The target is the human histone acetyltransferase HTATIP.

Target sequence: GSSGSSGGEIIEGCRLPVLRRNQDNEDEWPLAEILSVKDISGRKLFYVHYIDFNRRLDEWVTHERLDLKKIQFPKKEAKTPSGPSSG

Starting binder, a 90-residue minibinder: NLEKYLSKEHLEELKRLGVSPRATRFISRLIEEFGFLPMLTEDDGDSILHLTKREGGRQYAYDFNLTKKTLSFYVDGEEIFSRPASWLIQ

This is the structural model for those sequences.
Amino acid sequence: GSSGSSGGEIIEGCRLPVLRRNQDNEDEWPLAEILSVKDISGRKLFYVHYIDFNRRLDEWVTHERLDLKKIQFPKKEAKTPSGPSSG
Amino acid sequence: NLEKYLSKEHLEELKRLGVSPRATRFISRLIEEFGFLPMLTEDDGDSILHLTKREGGRQYAYDFNLTKKTLSFYVDGEEIFSRPASWLIQ
């Protein structure tokens, strides 16, 4: 499949598993949404919200914590608000 | 010095809200001396400046609620303290 090109553009609204350590000192990969992308001091950082987690757990993460192979890009095709029926 | 860490739009918002020189110095120290990184958000109409870092496997977070004038501190999402902080705004 298309490997490198679609995974090279991380933008706000993308969803992907993000590595974090839980209270039991175990690694987990909860799904998170990218809220902001910044280049700070020459390093690319991503502010993430873990889906269904409290927002106080939102944090800046670096590239290595992202599971880019499972990235889901935001849909830009929300232009039928009057919802025509599928029939 | 916050220019290195916040967008121009976010810096203008802090100025518009009237963030005090004392608050600016405290925030700058957290960033430059203690390694926190800032993110300004809007949550239910409140302007909140988040400062977070991960150190030793723990997430440390300060929340500066600039609307309600409160300061909160969390470790791994657990509230350590929350208190009034009228000094944040001048």

Every structure and every verdict on binding here comes from computation, and none has been measured in an experiment.

## S7V + L37M

The variant S7V + L37M scores below its parent, the starting design. In the binder's first strand, Leu37 rests against the target's Ile40, Leu45 and Trp60, whereas the unbranched methionine keeps Leu45 and Trp60 but lets go of Ile40. The binder's loop residue Ser7 only grazes target Lys38, and valine finds no lasting partner.

Elsewhere, binder Leu2 reaches target Ile40 and binder Glu9 pairs with target Lys38, but binder Gln59 and Gly77 lose their hydrogen bonds to target Arg56. Those losses may outweigh the gains.

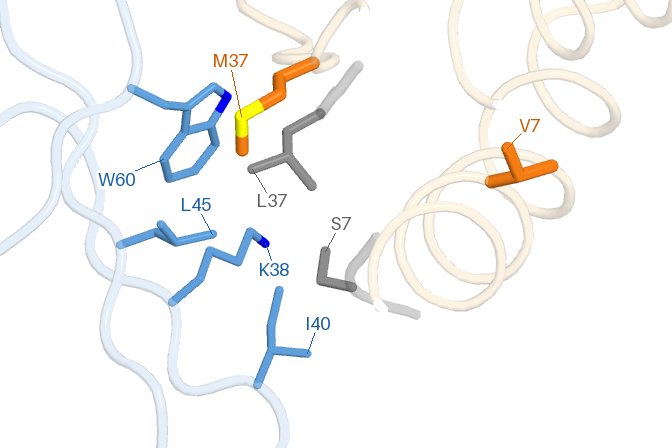
L37M and S7V near target Lys38, Ile40, Leu45 and Trp60, with old side chains in gray, new ones in orange and target residues in blue. In every panel, a dashed line is a polar contact in that particular model; some don't hold up in repeat predictions, and the text doesn't count them.

## R54Q + G77K

With R54Q + G77K, the design falls far behind in the prediction, and its position on the target becomes uncertain. The parent's Arg54, in the second strand, forms a salt bridge with target Glu59, despite sitting near the target's positive Arg20 and Arg65. Neutral glutamine gives up that bridge. Binder Gly77 makes a backbone hydrogen bond to target Arg56, and lysine could both restrict this loop and repel the arginine.

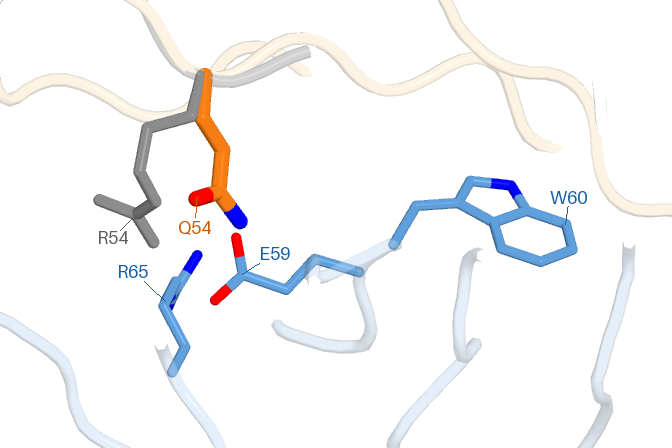
R54Q laid onto the parent's pose, with target Glu59, Trp60 and Arg65.

## K4E + L37V

K4E + L37V is expected to be a weaker binder, and it cannot be placed reliably on the target. Binder Lys4 lies in a loop with no regular partner, so its charge reversal breaks no established contact. Valine at binder position 37 is shorter than leucine and may fail to span the hydrophobic patch of target Ile40, Leu45 and Trp60.

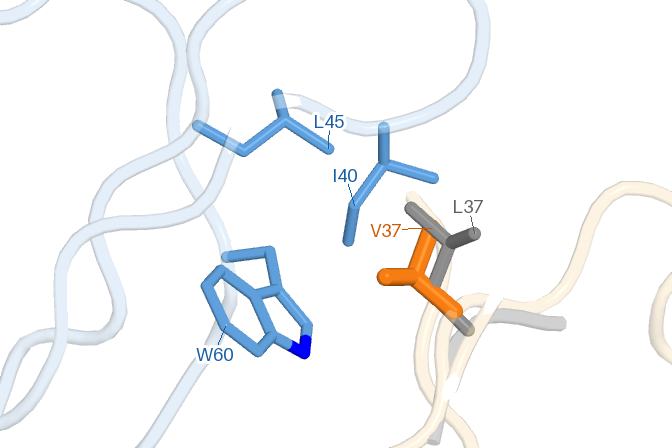
L37V beside target Ile40, Leu45 and Trp60.

## P38R + Y74H

The calculation strongly disfavors P38R + Y74H and settles on no trustworthy arrangement of the complex. The parent's Pro38 makes a backbone hydrogen bond to target Trp60, and proline's rigid ring may hold that stretch of strand in shape. In the fourth strand, binder Tyr74 lies against target Arg56. Aromatic faces suit arginine's flat, charged end, and histidine offers a smaller one. Either replacement could be responsible.

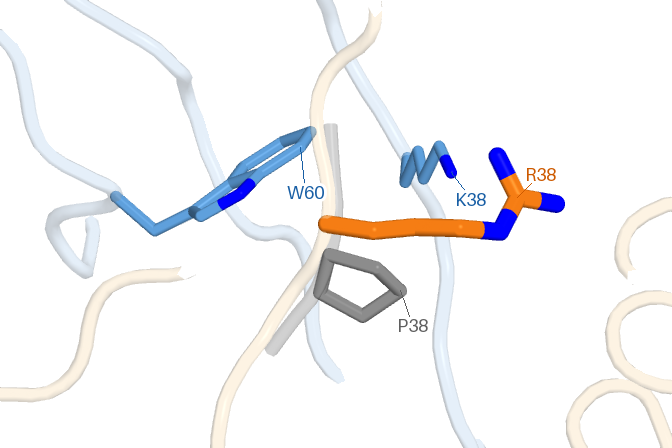
P38R with target Lys38 and Trp60.

## T52Q + S72E

T52Q + S72E scores far above the parent. Binder Thr52, in the second strand, only skims target Asp58, Glu59 and Trp60. The longer glutamine leans on Glu59 and hydrogen bonds to the Trp60 backbone. Nearby, binder His50 now contacts target Arg56 and bonds to the backbone of target Asp58, while binder Gln59 loses its bond to the Arg56 backbone.

Neither serine nor glutamate at binder position 72, in the fourth strand, has a persistent partner in these models, though added negative charge could suit the target's arginines. The credit cannot be divided, and both replacements enter the new parent.

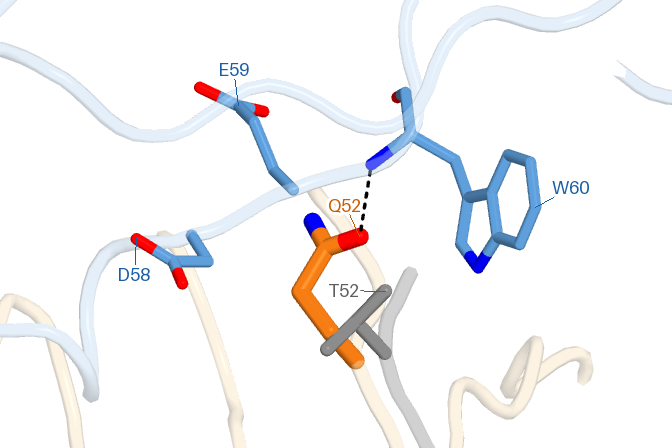
T52Q alongside target Asp58, Glu59 and Trp60.

## H10A + H50F

The variant H10A + H50F is predicted to bind more tightly. Binder position 10, in the first helix, engages the target with neither side chain. In the second strand, binder His50 touches target Tyr47 and Arg56 and hydrogen bonds to the Asp58 backbone. Phenylalanine keeps only the Arg56 contact.

The contact list shrinks, so it does not explain the gain by itself. A nonpolar ring may be a better partner for arginine and easier to bury, but the alanine could also contribute. Both are carried forward.

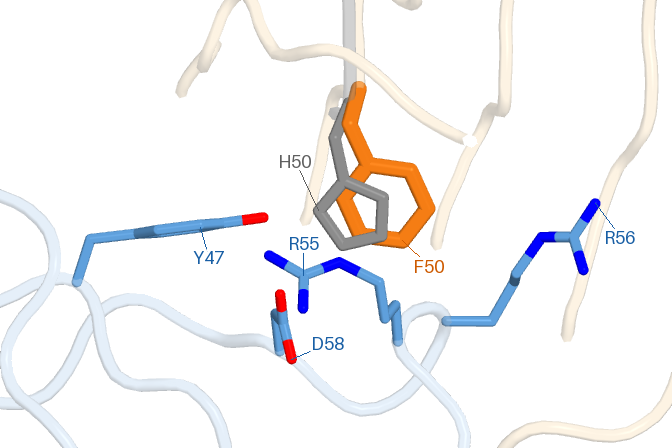
H50F among target Tyr47, Arg55, Arg56 and Asp58.

## L37F + F50W

L37F + F50W comes out far behind, with no dependable placement. Both replacements enlarge a binder side chain already in contact: Leu37 with target Ile40 and Trp60, and Phe50 with target Arg56. The bigger rings may crowd at least one of these sites, even though the chemistry remains hydrophobic.

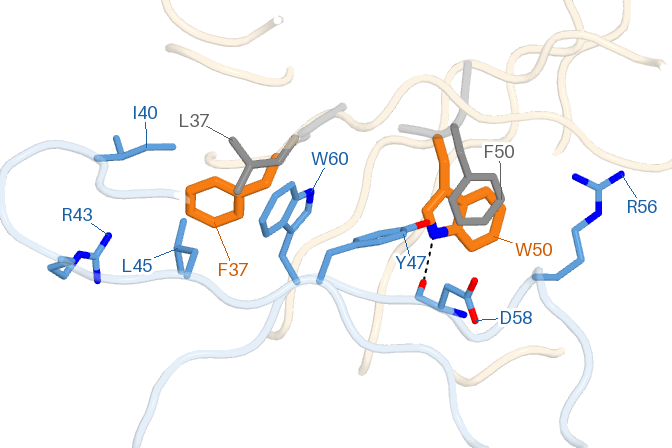
F50W and L37F with target Ile40, Leu45, Tyr47, Arg56, Asp58 and Trp60.

## E9Q + Q59Y

For E9Q + Q59Y, the predicted binding is much weaker and the docking is unresolved. Binder Glu9, in the first helix, has no consistent contact in this parent. Binder Gln59, in the third strand, rests on target Leu57 and hydrogen bonds to the backbone of Leu57 and Asp58. Its amide can both donate and accept hydrogen bonds, an arrangement that a bulky tyrosine is unlikely to reproduce.

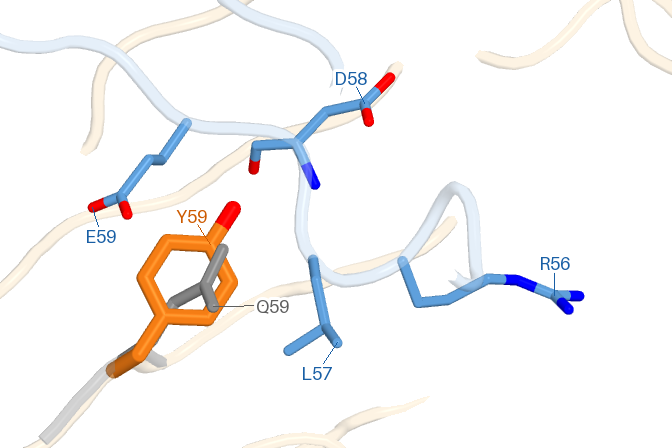
Q59Y laid onto the parent's pose, near target Arg56, Leu57, Asp58 and Glu59.

## Y5V + E78P

Y5V + E78P scores well below the parent. The binder's loop residue Tyr5 covers target Ile40, while the smaller valine merely brushes it and Lys38. In the fifth strand, binder Glu78 has a glancing contact with target Gln23, which proline lacks. Binder Gly77 gains a backbone hydrogen bond to target Arg56, but binder Tyr74 loses its own bond to that residue. Reduced hydrophobic cover and a strand distorted by proline are both plausible causes.

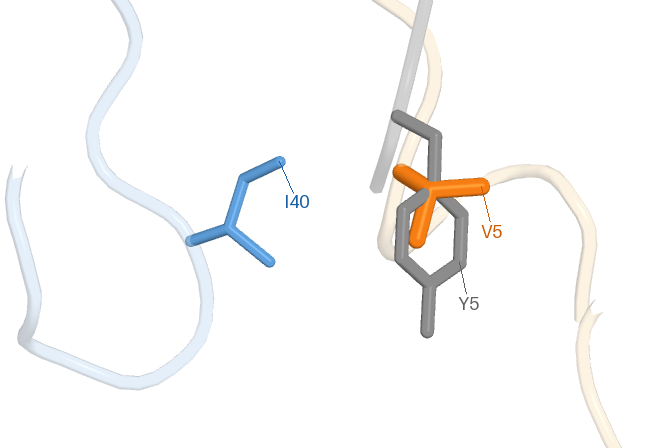
Y5V next to target Ile40.

## M39Q + Q59D

M39Q + Q59D is heavily disfavored, and the model offers no convincing complex. Binder Met39, in the first strand, nestles against target Ser36, Tyr47 and Trp60. Glutamine is similar in length but puts a polar group on this largely aromatic surface. Aspartate at binder position 59 is shorter than glutamine, cannot donate side-chain hydrogen bonds, and would bring negative charge near target Asp58.

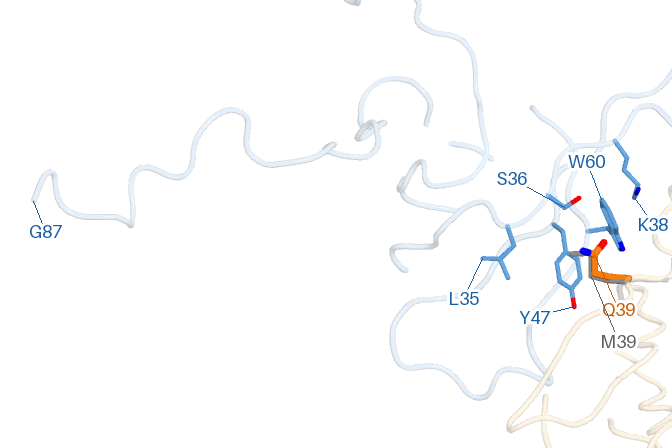
M39Q with target Leu35, Ser36, Lys38, Tyr47 and Trp60.

## L40S + D76S

The prediction puts L40S + D76S far behind and leaves its binding mode in doubt. Binder Leu40, in the first strand, has no sustained target contact, and the loop residue Asp76 only just reaches target Leu57. The contacts do not account for such a drop. These side chains may instead support the binder's own fold.

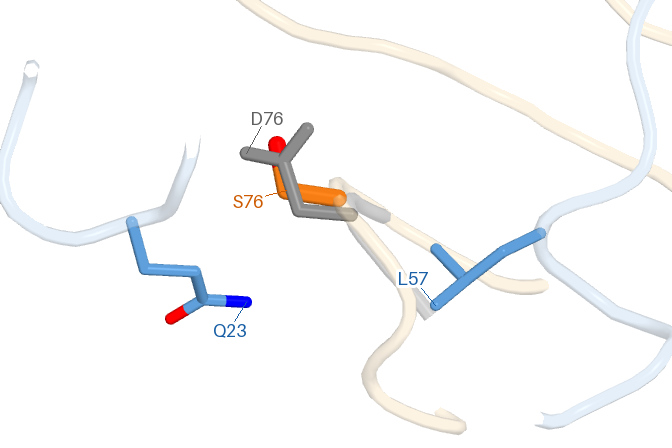
D76S laid onto the parent's pose, near target Gln23 and Leu57.

## L37A + D76L

L37A + D76L is expected to be a much weaker binder, again without a reliable position on the target. Alanine removes most of the side chain that binder Leu37 lays against target Ile40 and Trp60. Leucine at binder position 76 might seem a match for target Leu57, but aspartate often stabilizes tight turns, and this loop may need it.

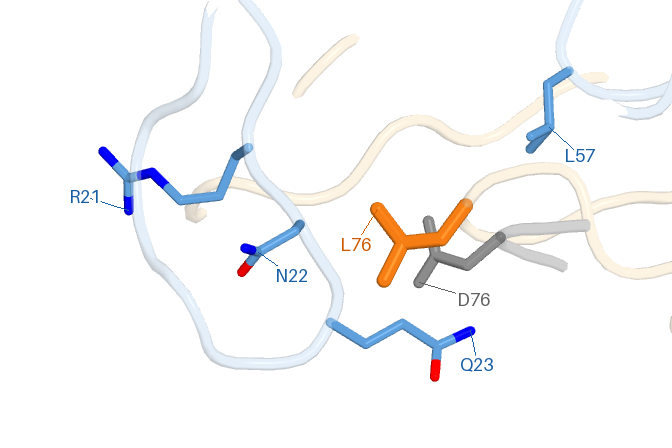
D76L near target Arg21, Asn22, Gln23 and Leu57.

## L37N + P38A

With L37N + P38A, the design scores far lower. Polar Asn37 on the binder still touches target Trp60 but loses Ile40, and binder Tyr5 also comes away from Ile40. Binder Pro38 has only a marginal contact with Trp60 in this parent, and alanine instead makes a backbone hydrogen bond to target Lys38. That bond and a new contact between binder Gln59 and target Glu59 apparently cannot offset uncovering Ile40 or losing proline's rigidity.

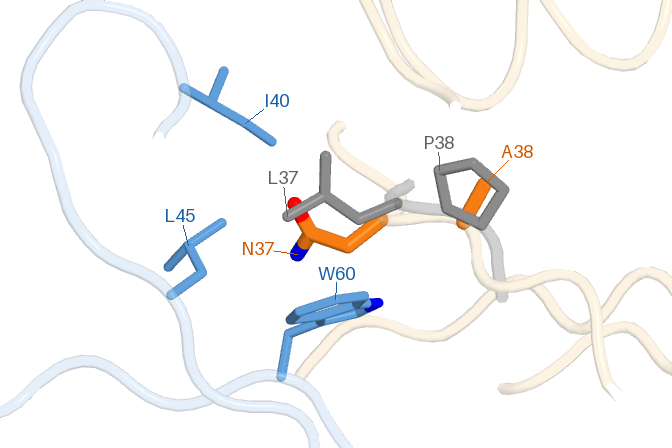
L37N and P38A facing target Ile40, Leu45 and Trp60.

## L40N + Y74W

The calculation disfavors L40N + Y74W. Binder Tyr74 both lies against target Arg56 and hydrogen bonds to it. Tryptophan keeps the contact and extends to target Asn54, but loses the bond. Binder Gln59 also picks up target Glu59. Binder position 40 remains uninvolved with the target, so the cost could come from the missing tyrosine hydroxyl or from a polar asparagine unsettling the fold.

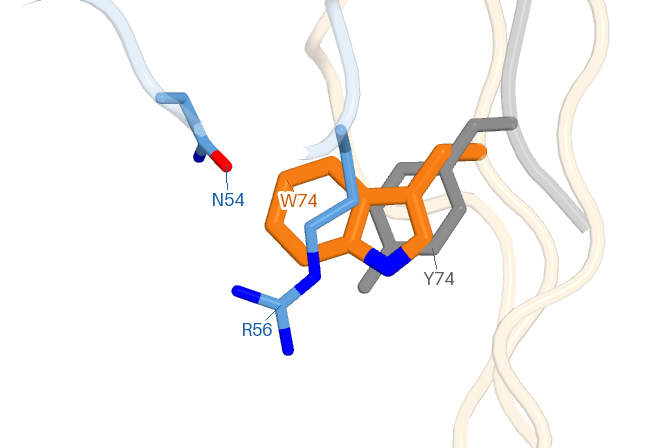
Y74W with target Asn54 and Arg56.

## Q52T + E78K

Q52T + E78K comes out ahead in the prediction. Restoring threonine at binder position 52 gives up glutamine's contact with target Glu59 and its bond to the Trp60 backbone. Binder Lys78 has no stable partner, where glutamate grazed target Gln23. The visible gain is elsewhere, as binder Ile48 settles against target Arg55.

The contacts leave the improvement largely unexplained, but Gln52 is evidently dispensable in this setting. This variant becomes the parent.

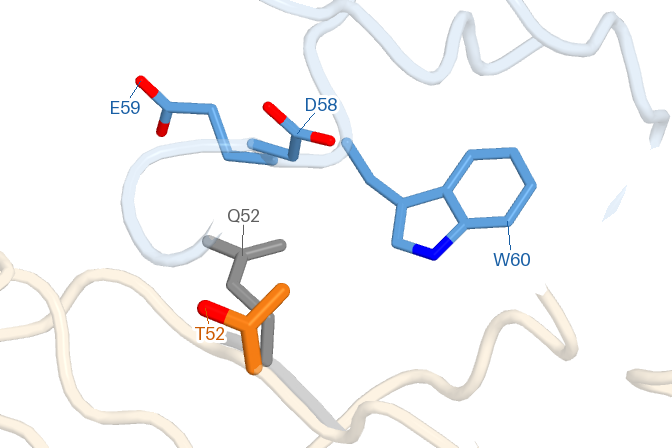
Q52T beside target Asp58, Glu59 and Trp60.

## K4D + P38L

The variant K4D + P38L is predicted to bind far more weakly. Binder Lys4 lightly touches target Ile40, and aspartate does not. Binder Pro38 makes its backbone hydrogen bond to target Trp60 in this parent, whereas leucine hardly reaches that residue. Binder Ile48 also leaves target Arg55, and binder Gln59 loses its bond to the Arg56 backbone while gaining contact with target Glu59. Such scattered changes suggest a shift in how the binder sits.

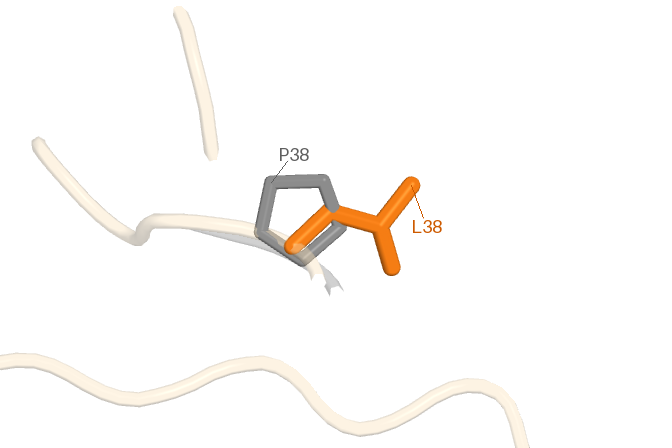
P38L with the old binder laid onto the new pose, where no target residue is close enough to be drawn.

## P38Q + G77E

P38Q + G77E scores far below the parent and docks differently. Binder Gln38 contacts target Glu59 and Trp60 and hydrogen bonds to the Trp60 backbone. Binder Gly77 had a backbone bond to target Asn54, but glutamate ends up against target Asp39, bonding to its backbone. These new contacts belong to a less favorable arrangement, which suggests that the proline, the glycine or both help maintain the parent's fit.

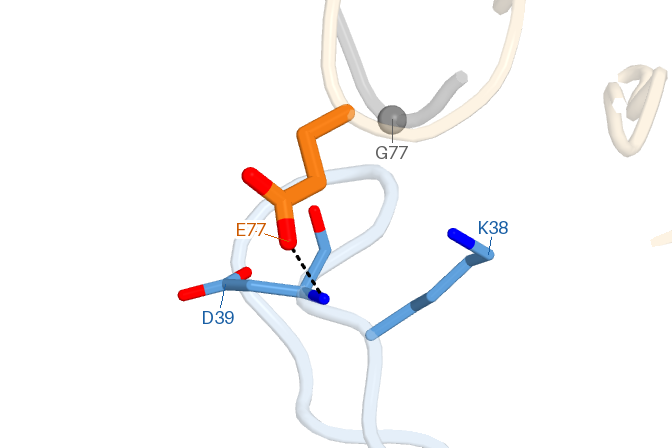
G77E with the old binder laid onto the new pose, near target Lys38 and Asp39.

## D43R + D63A

D43R + D63A is expected to be a far weaker binder. Binder Asp43, in the first strand, forms a salt bridge with target Arg55, and binder Asp63, in the third, bridges to both Arg55 and Arg56. Arginine at position 43 still touches Arg55 but sets like charges together, while Ala63 loses its partners.

The binder's Ile48 and Phe50 also lose their contacts with these arginines, and its Glu72 loses a salt bridge to Arg56. A backbone bond from binder Gly77 to Arg56 appears, but the charge pairing seems to matter much more.

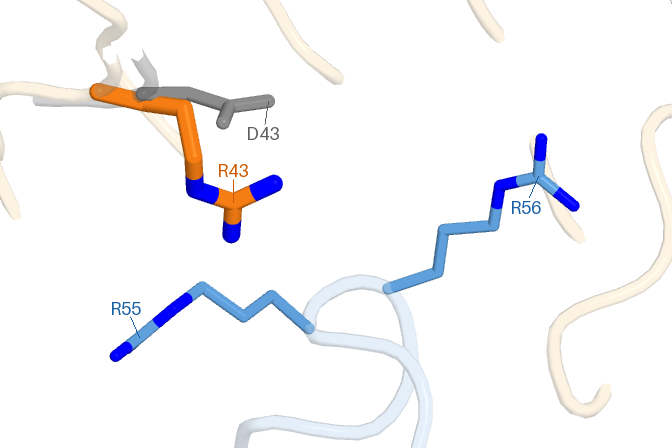
D43R with target Arg55 and Arg56.

## What the predictions favor

The best design overall is the Q52T + E78K variant, which scores far above the start and has a confidently modelled interface. Its net changes are H10A + H50F + S72E + E78K.

Final sequence: NLEKYLSKEALEELKRLGVSPRATRFISRLIEEFGFLPMLTEDDGDSILFLTKREGGRQYAYDFNLTKKTLEFYVDGKEIFSRPASWLIQ

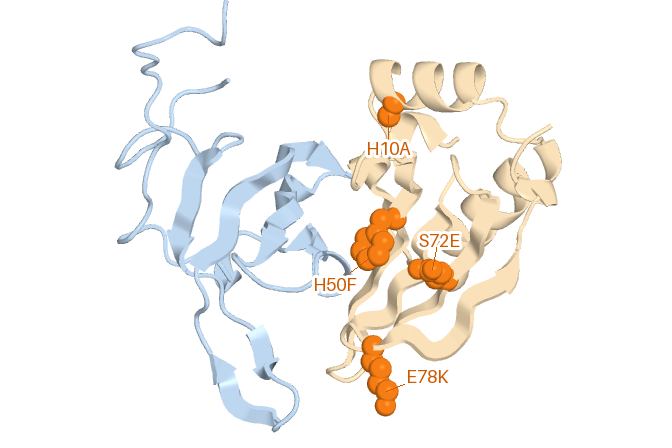
The final complex, with the target in pale blue, the binder in pale orange and side chains that differ from the start as orange spheres.

Because replacements came in pairs, the preferences at individual positions are inferences. Around target Arg55 and Arg56, the predictions favor acidic side chains together with nonpolar and aromatic cover. The binder's Asp43, Asp63 and Glu72 supply salt bridges, Ile48 rests on Arg55, and Phe50 and Tyr74 lie against Arg56, with the tyrosine adding a hydrogen bond.

Around target Ile40, Tyr47 and Trp60, they favor hydrophobic side chains of the right size: the binder's Tyr5, Leu37 and Met39. Every variant replacing Leu37 falls behind, as does every one replacing Pro38, whose backbone bonds to Trp60. The favored design also keeps an amide at binder position 59 for the target backbone at Arg56 and Asp58, Arg54 for target Glu59, and Gly77 for a backbone bond to target Asn54.

The calculations argue against stripping acids from around the target's arginine pair, putting polar groups on its hydrophobic patch, and enlarging side chains that already fit. They also suggest keeping binder Leu40 and Asp76, which contact the target little or not at all but may preserve the shape that presents everything else.